# Replacements in a minibinder against quercetin 2,3-dioxygenase

The target was quercetin 2,3-dioxygenase from Rhodobacterales, possibly a single domain of it.

Target sequence: MKQVSFQEPAQPDRVGTFTIARALPNRAVNAVGPFLLLDHLPRREIAAGALPEPDGSFSHPHAGIVTFTYVMEGAMTHFDSLGNNSTVTAGGVQWMNAGNGIIHDEMLATPVRRDGGVLHSFQFWINLPAPNKIEPAQYMPVSSPDLPVVMLAGGRGEVKVLLGGYDGQSSPIPTYAGEFIWHVRIEPLATVDIALRAGLPVAGFLPTHGAVVGDAKIDAHTLIGLDARGGTLEITNPAVEPLDLLLFGGEAITDPIAMRGPFVMNRDGELTEAFREYRAGKFGQITYPADHAAHKS

Starting binder sequence: DESAEELEEEIEELEEELKEALEELEELEEDGDDDDDDDDDEELYRKIRRLAFRLFLKLEEYQDRGGEYNDDELFDLYQEIIRYFFR

In silico complex, binder last:
Amino acid sequence: MKQVSFQEPAQPDRVGTFTIARALPNRAVNAVGPFLLLDHLPRREIAAGALPEPDGSFSHPHAGIVTFTYVMEGAMTHFDSLGNNSTVTAGGVQWMNAGNGIIHDEMLATPVRRDGGVLHSFQFWINLPAPNKIEPAQYMPVSSPDLPVVMLAGGRGEVKVLLGGYDGQSSPIPTYAGEFIWHVRIEPLATVDIALRAGLPVAGFLPTHGAVVGDAKIDAHTLIGLDARGGTLEITNPAVEPLDLLLFGGEAITDPIAMRGPFVMNRDGELTEAFREYRAGKFGQITYPADHAAHKS
Amino acid sequence: DESAEELEEEIEELEEELKEALEELEELEEDGDDDDDDDDDEELYRKIRRLAFRLFLKLEEYQDRGGEYNDDELFDLYQEIIRYFFR
């Protein structure tokens, strides 16, 4: 039976007018397999018209990593220097392999900002193996119906496969280090079993309310690490509401990490080169539609 | 292309502008905790983000030219701002 090896409450921080809860890195670990960062944007109601038009001020570069966004509720819009313009709605994801450099801008989708609504989302940074850091950037949004949902034994829970695979079903998104992200949903007062491979680094995050995971009682908004044993992880939802749990993991990347701001490379010289390429315009630029507020800025 | 001296002056100006904007934010949070209109607060956050990003770019250029940046407090602050604003 797999057990919890550590638990760490996510740390709240402010990003503009939003509060986020950083689950990874934390006091226990700097990484889980290839995962370097997990930020939780807790479920929040947005009043109609409460926020000004996005003006492009969030536009920024990345290199050497994947950024991965899961929109559990609400909608987010993405623009990038490859010419992508995409909106991800509730239950969908977006995956941006920054590769050798890209500029992107991410914002609350216009219908949610204009009309109000709920936003509940997550962002991961996923490291790339060294050979993949020098490849061209690419972007892939995937809507909710195109992500597999696998029913757990006994019919009391399900696994939505955001990235990687589960029980023979796979997300359409590529992976480089066996990485996976699963949204596990468990019915009230139910216990389920999740089979996990031995030796694979795995963490879990509880975004809504607490649970019993293995033998441990875990509070909401807590990141847990799992031990290296193979076999079954037992998860109990002690509440009368459905439980949400994000499970994620993958093979550790053993290449050295050199990180400065939005650039994650292997060596300091590569950081310097990425910055020089960004300044030289090699990451491109975002072209906003003529009627977009960021175009007017 | 800026001279090294021009770059240092711009870094100093951005540092001061950022410091002033952060002080203004602190004053707003102390005085107006119950605000019916968030537009002014959001515009200040956007100004802070723009200043922080410009400062980041200028510091990276300065270091690329062989400069040494020794203001640890400001460097730590801009790194925190960069981490939370780059998603």

Every structure and binding outcome here was computed, not measured.

## 1. Positions 29 and 86

The first mutant combined Glu29 to Lys in helix 1 with Phe86 to His in the C-terminal loop. Glu29 had formed a salt bridge with target Arg14, while Phe86 lay against target His60 and Pro262. Predicted binding was reduced, so the starting design remained the incumbent. No reliable pose emerged; repulsion from Arg14 or a more polar ring could have been responsible.

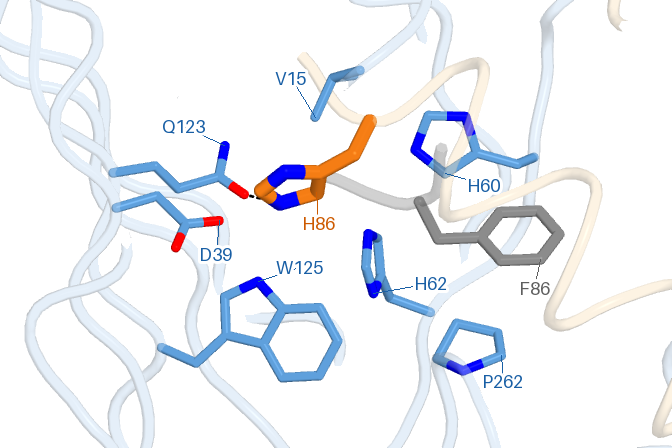
Phe86 to His, with the old side chain gray, the new one orange, and target residues including His60, Trp125 and Pro262 blue. The close-ups each come from a single predicted structure, whose polar contacts are dashed; the text goes by what most predictions agree on, which may be fewer bonds.

## 2. Positions 42 and 46

Helix 2 received Glu42 to Val and Arg46 to Asn. Glu42 had hydrogen-bonded to target Thr17, and Arg46 had paired with target Asp55. Predicted binding was essentially unchanged, and the incumbent stayed. Val42 touched target Thr17, Leu51 and Pro52, and Asn46 met target Phe58, so new packing may have offset the lost polar bonds.

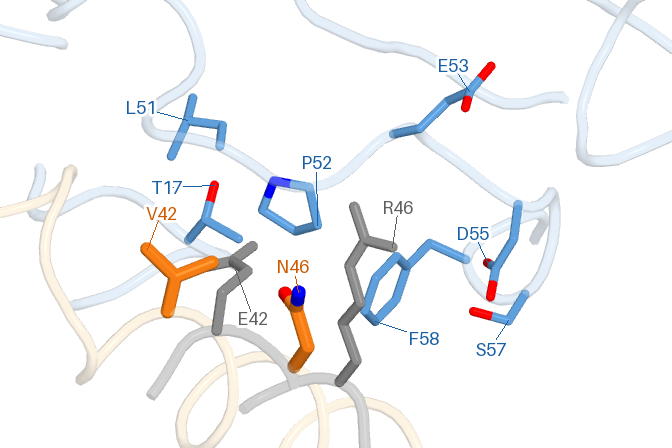
Arg46 to Asn and Glu42 to Val, with target Thr17, Pro52, Asp55 and Phe58.

## 3. Position 60

Glu60 to Met changed a helix 2 residue that had touched target Phe275 and formed a salt bridge with target Arg260. Predicted binding was greatly improved, making this the incumbent. Met60 kept both neighbours and added target Phe263, which binder Phe56 also reached as the pose shifted. A flexible, nonpolar chain probably suited this aromatic patch better than a carboxylate.

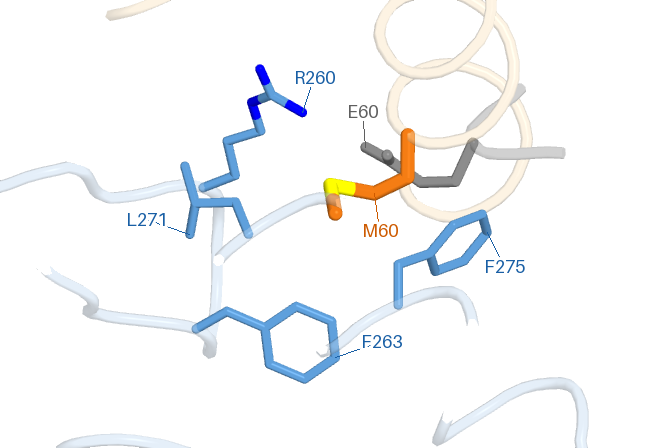
Glu60 to Met, with target Arg260, Phe263, Leu271 and Phe275.

## 4. Positions 85 and 86

Phe85 to Tyr and Phe86 to Ile altered the terminal loop. Phe85 had contacted target Phe58 and His60, and Phe86 target His60, Trp125 and Pro262. The pair was predicted to be harmful and was dropped. Tyr85 held no stable contact and Ile86 only grazed Trp125, suggesting that lost ring packing was the cost.

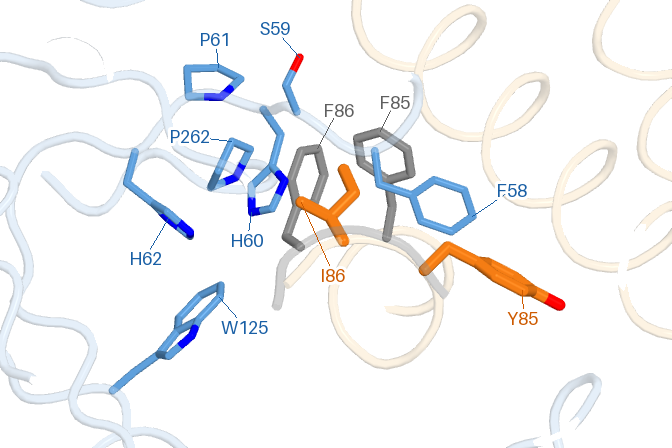
Phe86 to Ile and Phe85 to Tyr, with target Phe58, His60, Trp125 and Pro262.

## 5. Positions 82 and 85

Ile82 to Met, in helix 3, accompanied Phe85 to Tyr. Ile82 had rested on target Trp125 and Gly261, and Phe85 on target Phe58 and His60. Predicted binding was reduced. Met82 preserved its contacts, whereas Tyr85 merely brushed Phe58. The added hydroxyl may have fitted poorly, though it was never tested alone.

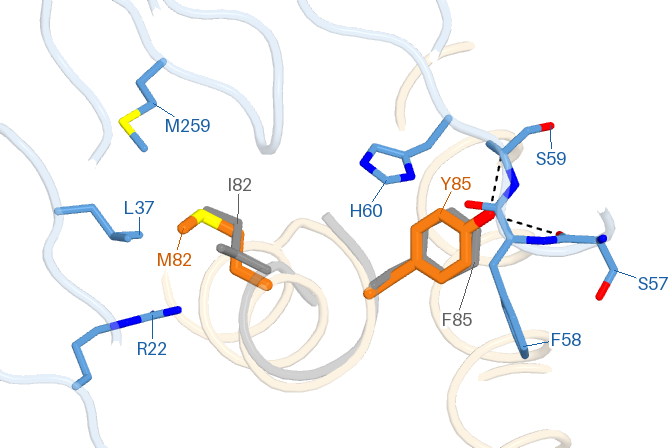
Ile82 to Met and Phe85 to Tyr, with target Phe58, His60 and Met259.

## 6. Positions 41 and 57

This mutant carried Asp41 to Glu and Leu57 to Tyr in helix 2. Asp41 had no consistent partner, and Leu57 had lightly touched target Phe275 and Tyr278. Predicted binding was sharply reduced. The binder could not be placed confidently, so crowding by tyrosine remained only a guess.

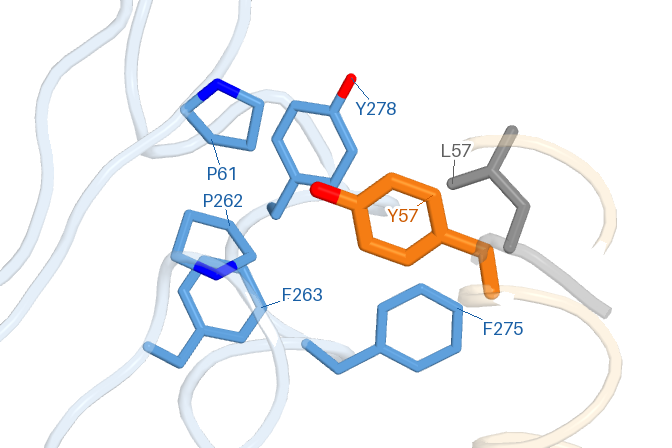
Leu57 to Tyr, overlaid on the incumbent's pose, with target Pro61, Phe275 and Tyr278.

## 7. Position 57

Leu57 to Phe changed only the leucine beside target Phe275 and Tyr278. It was predicted to be harmful. The ring engaged both residues and target Pro61, but binder Tyr78 lost target Arg260 and binder Ile82 lost target Trp125. Extra bulk here may have disturbed the seating of helix 3.

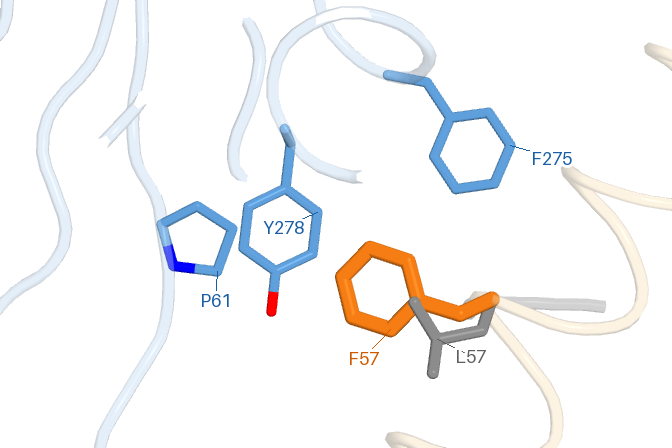
Leu57 to Phe, with target Pro61, Phe275 and Tyr278.

## 8. Position 60

Met60 to Ile replaced the side chain lying among target Arg260, Phe263 and Phe275. The replacement was predicted to be very harmful, and methionine stayed. No dependable pose was found. Hydrophobicity alone seemed insufficient: shorter, beta-branched isoleucine probably lacked methionine's reach and flexibility.

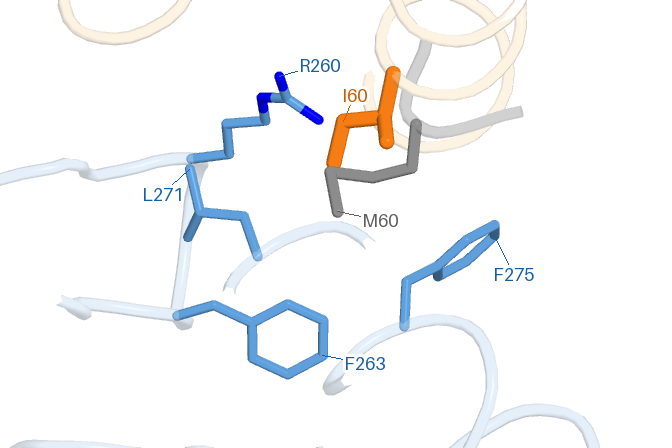
Met60 to Ile, overlaid on the incumbent's pose, with target Arg260, Phe263 and Phe275.

## 9. Position 63

Gln63 to Ala shortened a helix 2 residue that had leaned on target Arg260. Predicted binding was reduced. Ala63 made no lasting contact, and the pose shifted, separating binder Ile82 from target Trp125. Glutamine's length may have helped hold the binder in position.

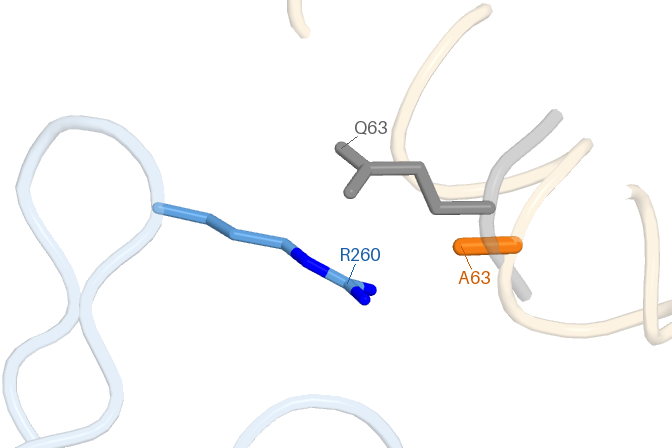
Gln63 to Ala, with target Arg260.

## 10. Positions 49 and 85

Arg49 to Met in helix 2 came with Phe85 to Leu. Both old residues had touched target Phe58, and Phe85 also target His60. Together they were predicted to be harmful. Met49 retained Phe58, but Leu85 only skimmed His60, pointing tentatively to the missing ring.

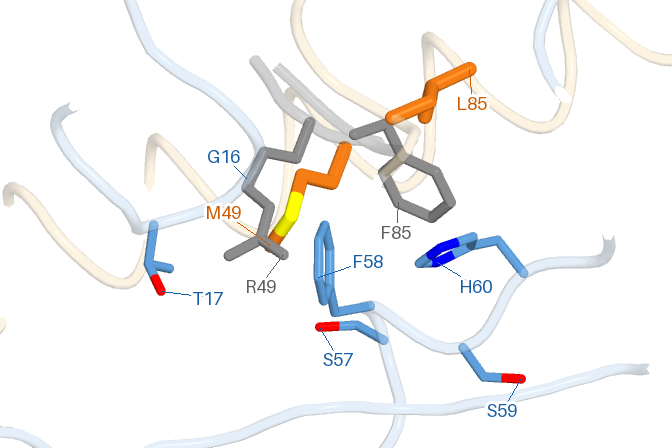
Arg49 to Met and Phe85 to Leu, with target Ser57, Phe58 and His60.

## 11. Positions 53 and 86

Phe53 to Leu in helix 2 was paired with Phe86 to Ile. Phe53 had covered target Pro61, and Phe86 target His60, Trp125 and Pro262. Predicted binding was greatly reduced. Leu53 made only glancing contacts, Ile86 moved to target Leu37, Asp39 and Gln123, and binder Arg87 lost its salt bridge to target Asp39. Removing both rings probably unseated the loop.

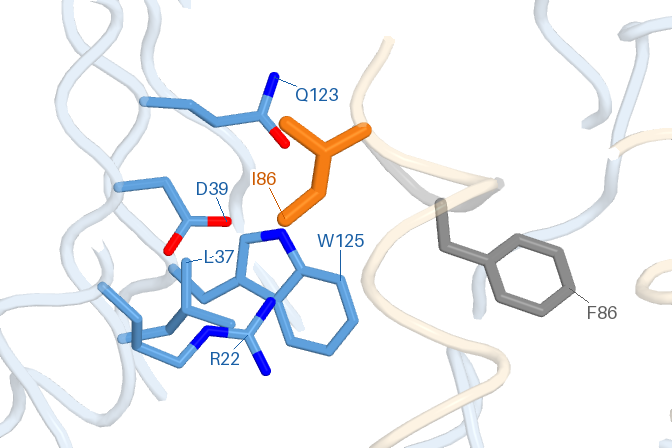
Phe86 to Ile, with the old binder overlaid on the new pose, beside target Leu37, Asp39 and Gln123.

## 12. Positions 38 and 46

Helix 2 took Asp38 to Gln and Arg46 to Met. Asp38 had grazed target Thr17 and Ala50; Arg46 had touched target Pro52 and Phe58 and paired with target Asp55. Predicted binding was improved, and this mutant became the incumbent. Gln38 had no regular partner, while Met46 kept Phe58, joined by binder Arg50. Nonpolar packing there may have outweighed the salt bridge, but neither replacement was isolated.

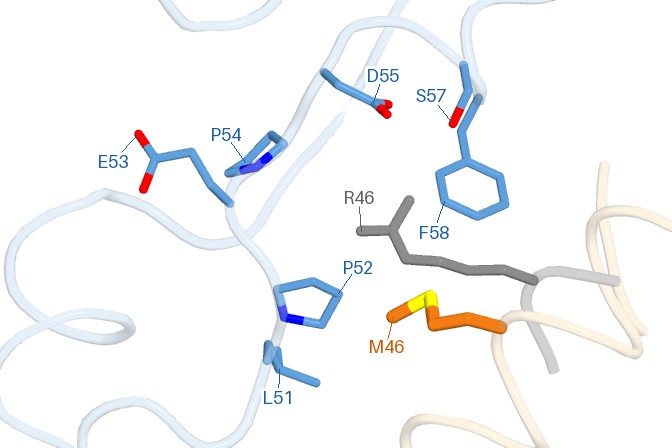
Arg46 to Met, with target Pro52, Asp55 and Phe58.

## 13. Positions 39 and 75

Asp39 to Arg in helix 2 and Phe75 to Tyr in helix 3 changed two binder residues without persistent target contacts. The pair was predicted to be helpful and was carried forward. Arg39 hydrogen-bonded to the backbone of target Gly49, Tyr75 brushed target Pro25, and binder Arg50 gained bonds to target Asp55 and Ser57. These added polar links plausibly explained the shared gain.

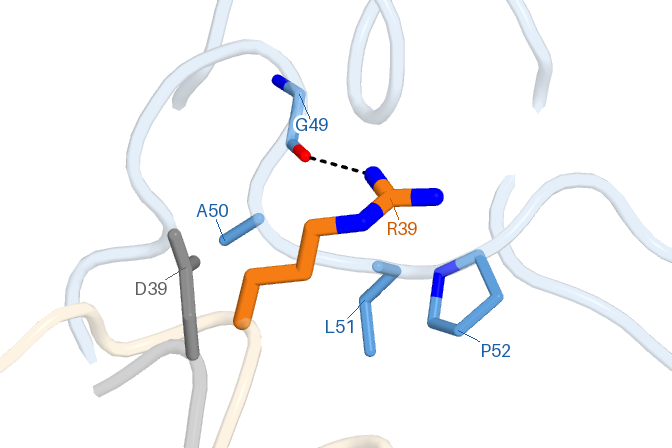
Binder Asp39 to Arg, with target Gly49, Ala50, Leu51 and Pro52.

## 14. Positions 46 and 86

Met46 to Gln was combined with Phe86 to Ile. In the incumbent, Met46 lay against target Pro52 and Phe58, and Phe86 against target His60, Trp125 and Pro262. Predicted binding was reduced. Gln46 kept both partners, but Ile86 kept only Trp125, and binder Arg87 lost its backbone hydrogen bonds to target His60 and His104. The loop replacement seemed the likelier cause.

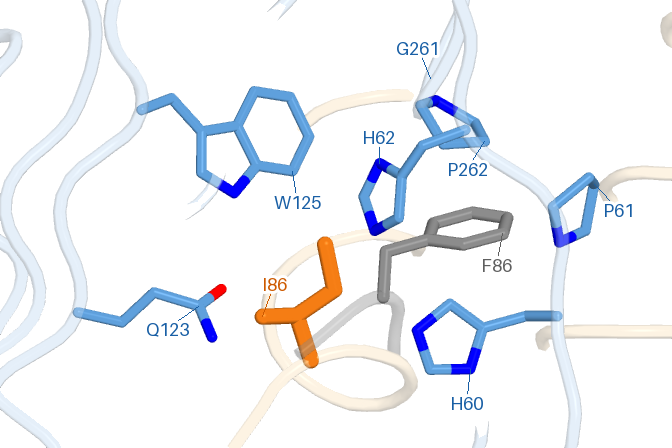
Phe86 to Ile, with target His60, Trp125 and Pro262.

## 15. Positions 41 and 45

Asp41 to Ile and Tyr45 to Ile both fell in helix 2. Asp41 had no settled contact, whereas Tyr45 had touched target Phe18 and hydrogen-bonded to its backbone. The combination was predicted to be harmful. Ile41 remained unengaged, and Ile45 touched Phe18 without the bond. That loss, or two beta-branched residues in a helix, may have mattered.

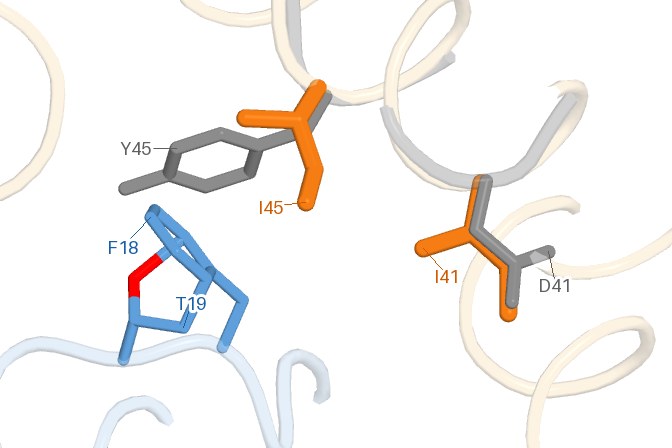
Tyr45 to Ile and Asp41 to Ile, with target Phe18 and Thr19.

## The final design and what the predictions favored

The best design was mutant 13, carrying Asp38 to Gln, Asp39 to Arg, Arg46 to Met, Glu60 to Met and Phe75 to Tyr. Its predicted binding was greatly improved over the start, with a confidently modelled interface.

Final sequence: DESAEELEEEIEELEEELKEALEELEELEEDGDDDDDQRDDEELYMKIRRLAFRLFLKLMEYQDRGGEYNDDELYDLYQEIIRYFFR

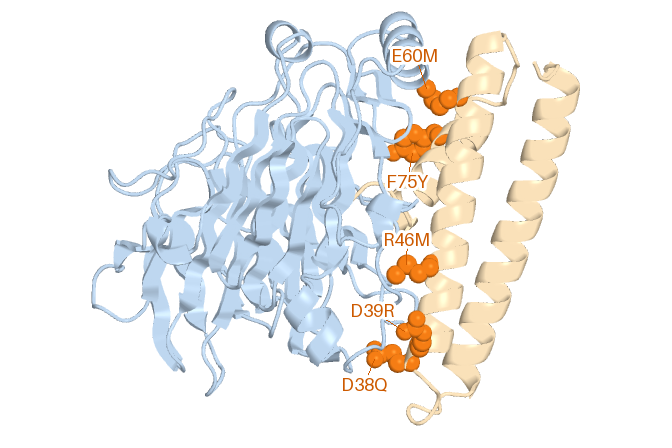
The final complex, with the target pale blue, the binder pale orange and side chains differing from the start as orange spheres.

The predictions most clearly favored a long, flexible, nonpolar side chain at binder position 60, against target Arg260, Phe263 and Phe275. Nearby, they preferred leucine to an aromatic ring at 57, and glutamine to alanine at 63. Binder Phe56 and Ile82 supplied further packing around target Gly261.

Evidence elsewhere came from paired replacements. It favored keeping binder Phe85 and Phe86 against target Phe58, His60, Trp125 and Pro262, and a hydrogen-bonding tyrosine at 45. It also favored methionine at 46, beside target Phe58, and arginine at 39, reaching the target backbone.

The predictions argued against glutamate or isoleucine at 60, extra bulk at 57, truncation at 63 and replacing either loop phenylalanine.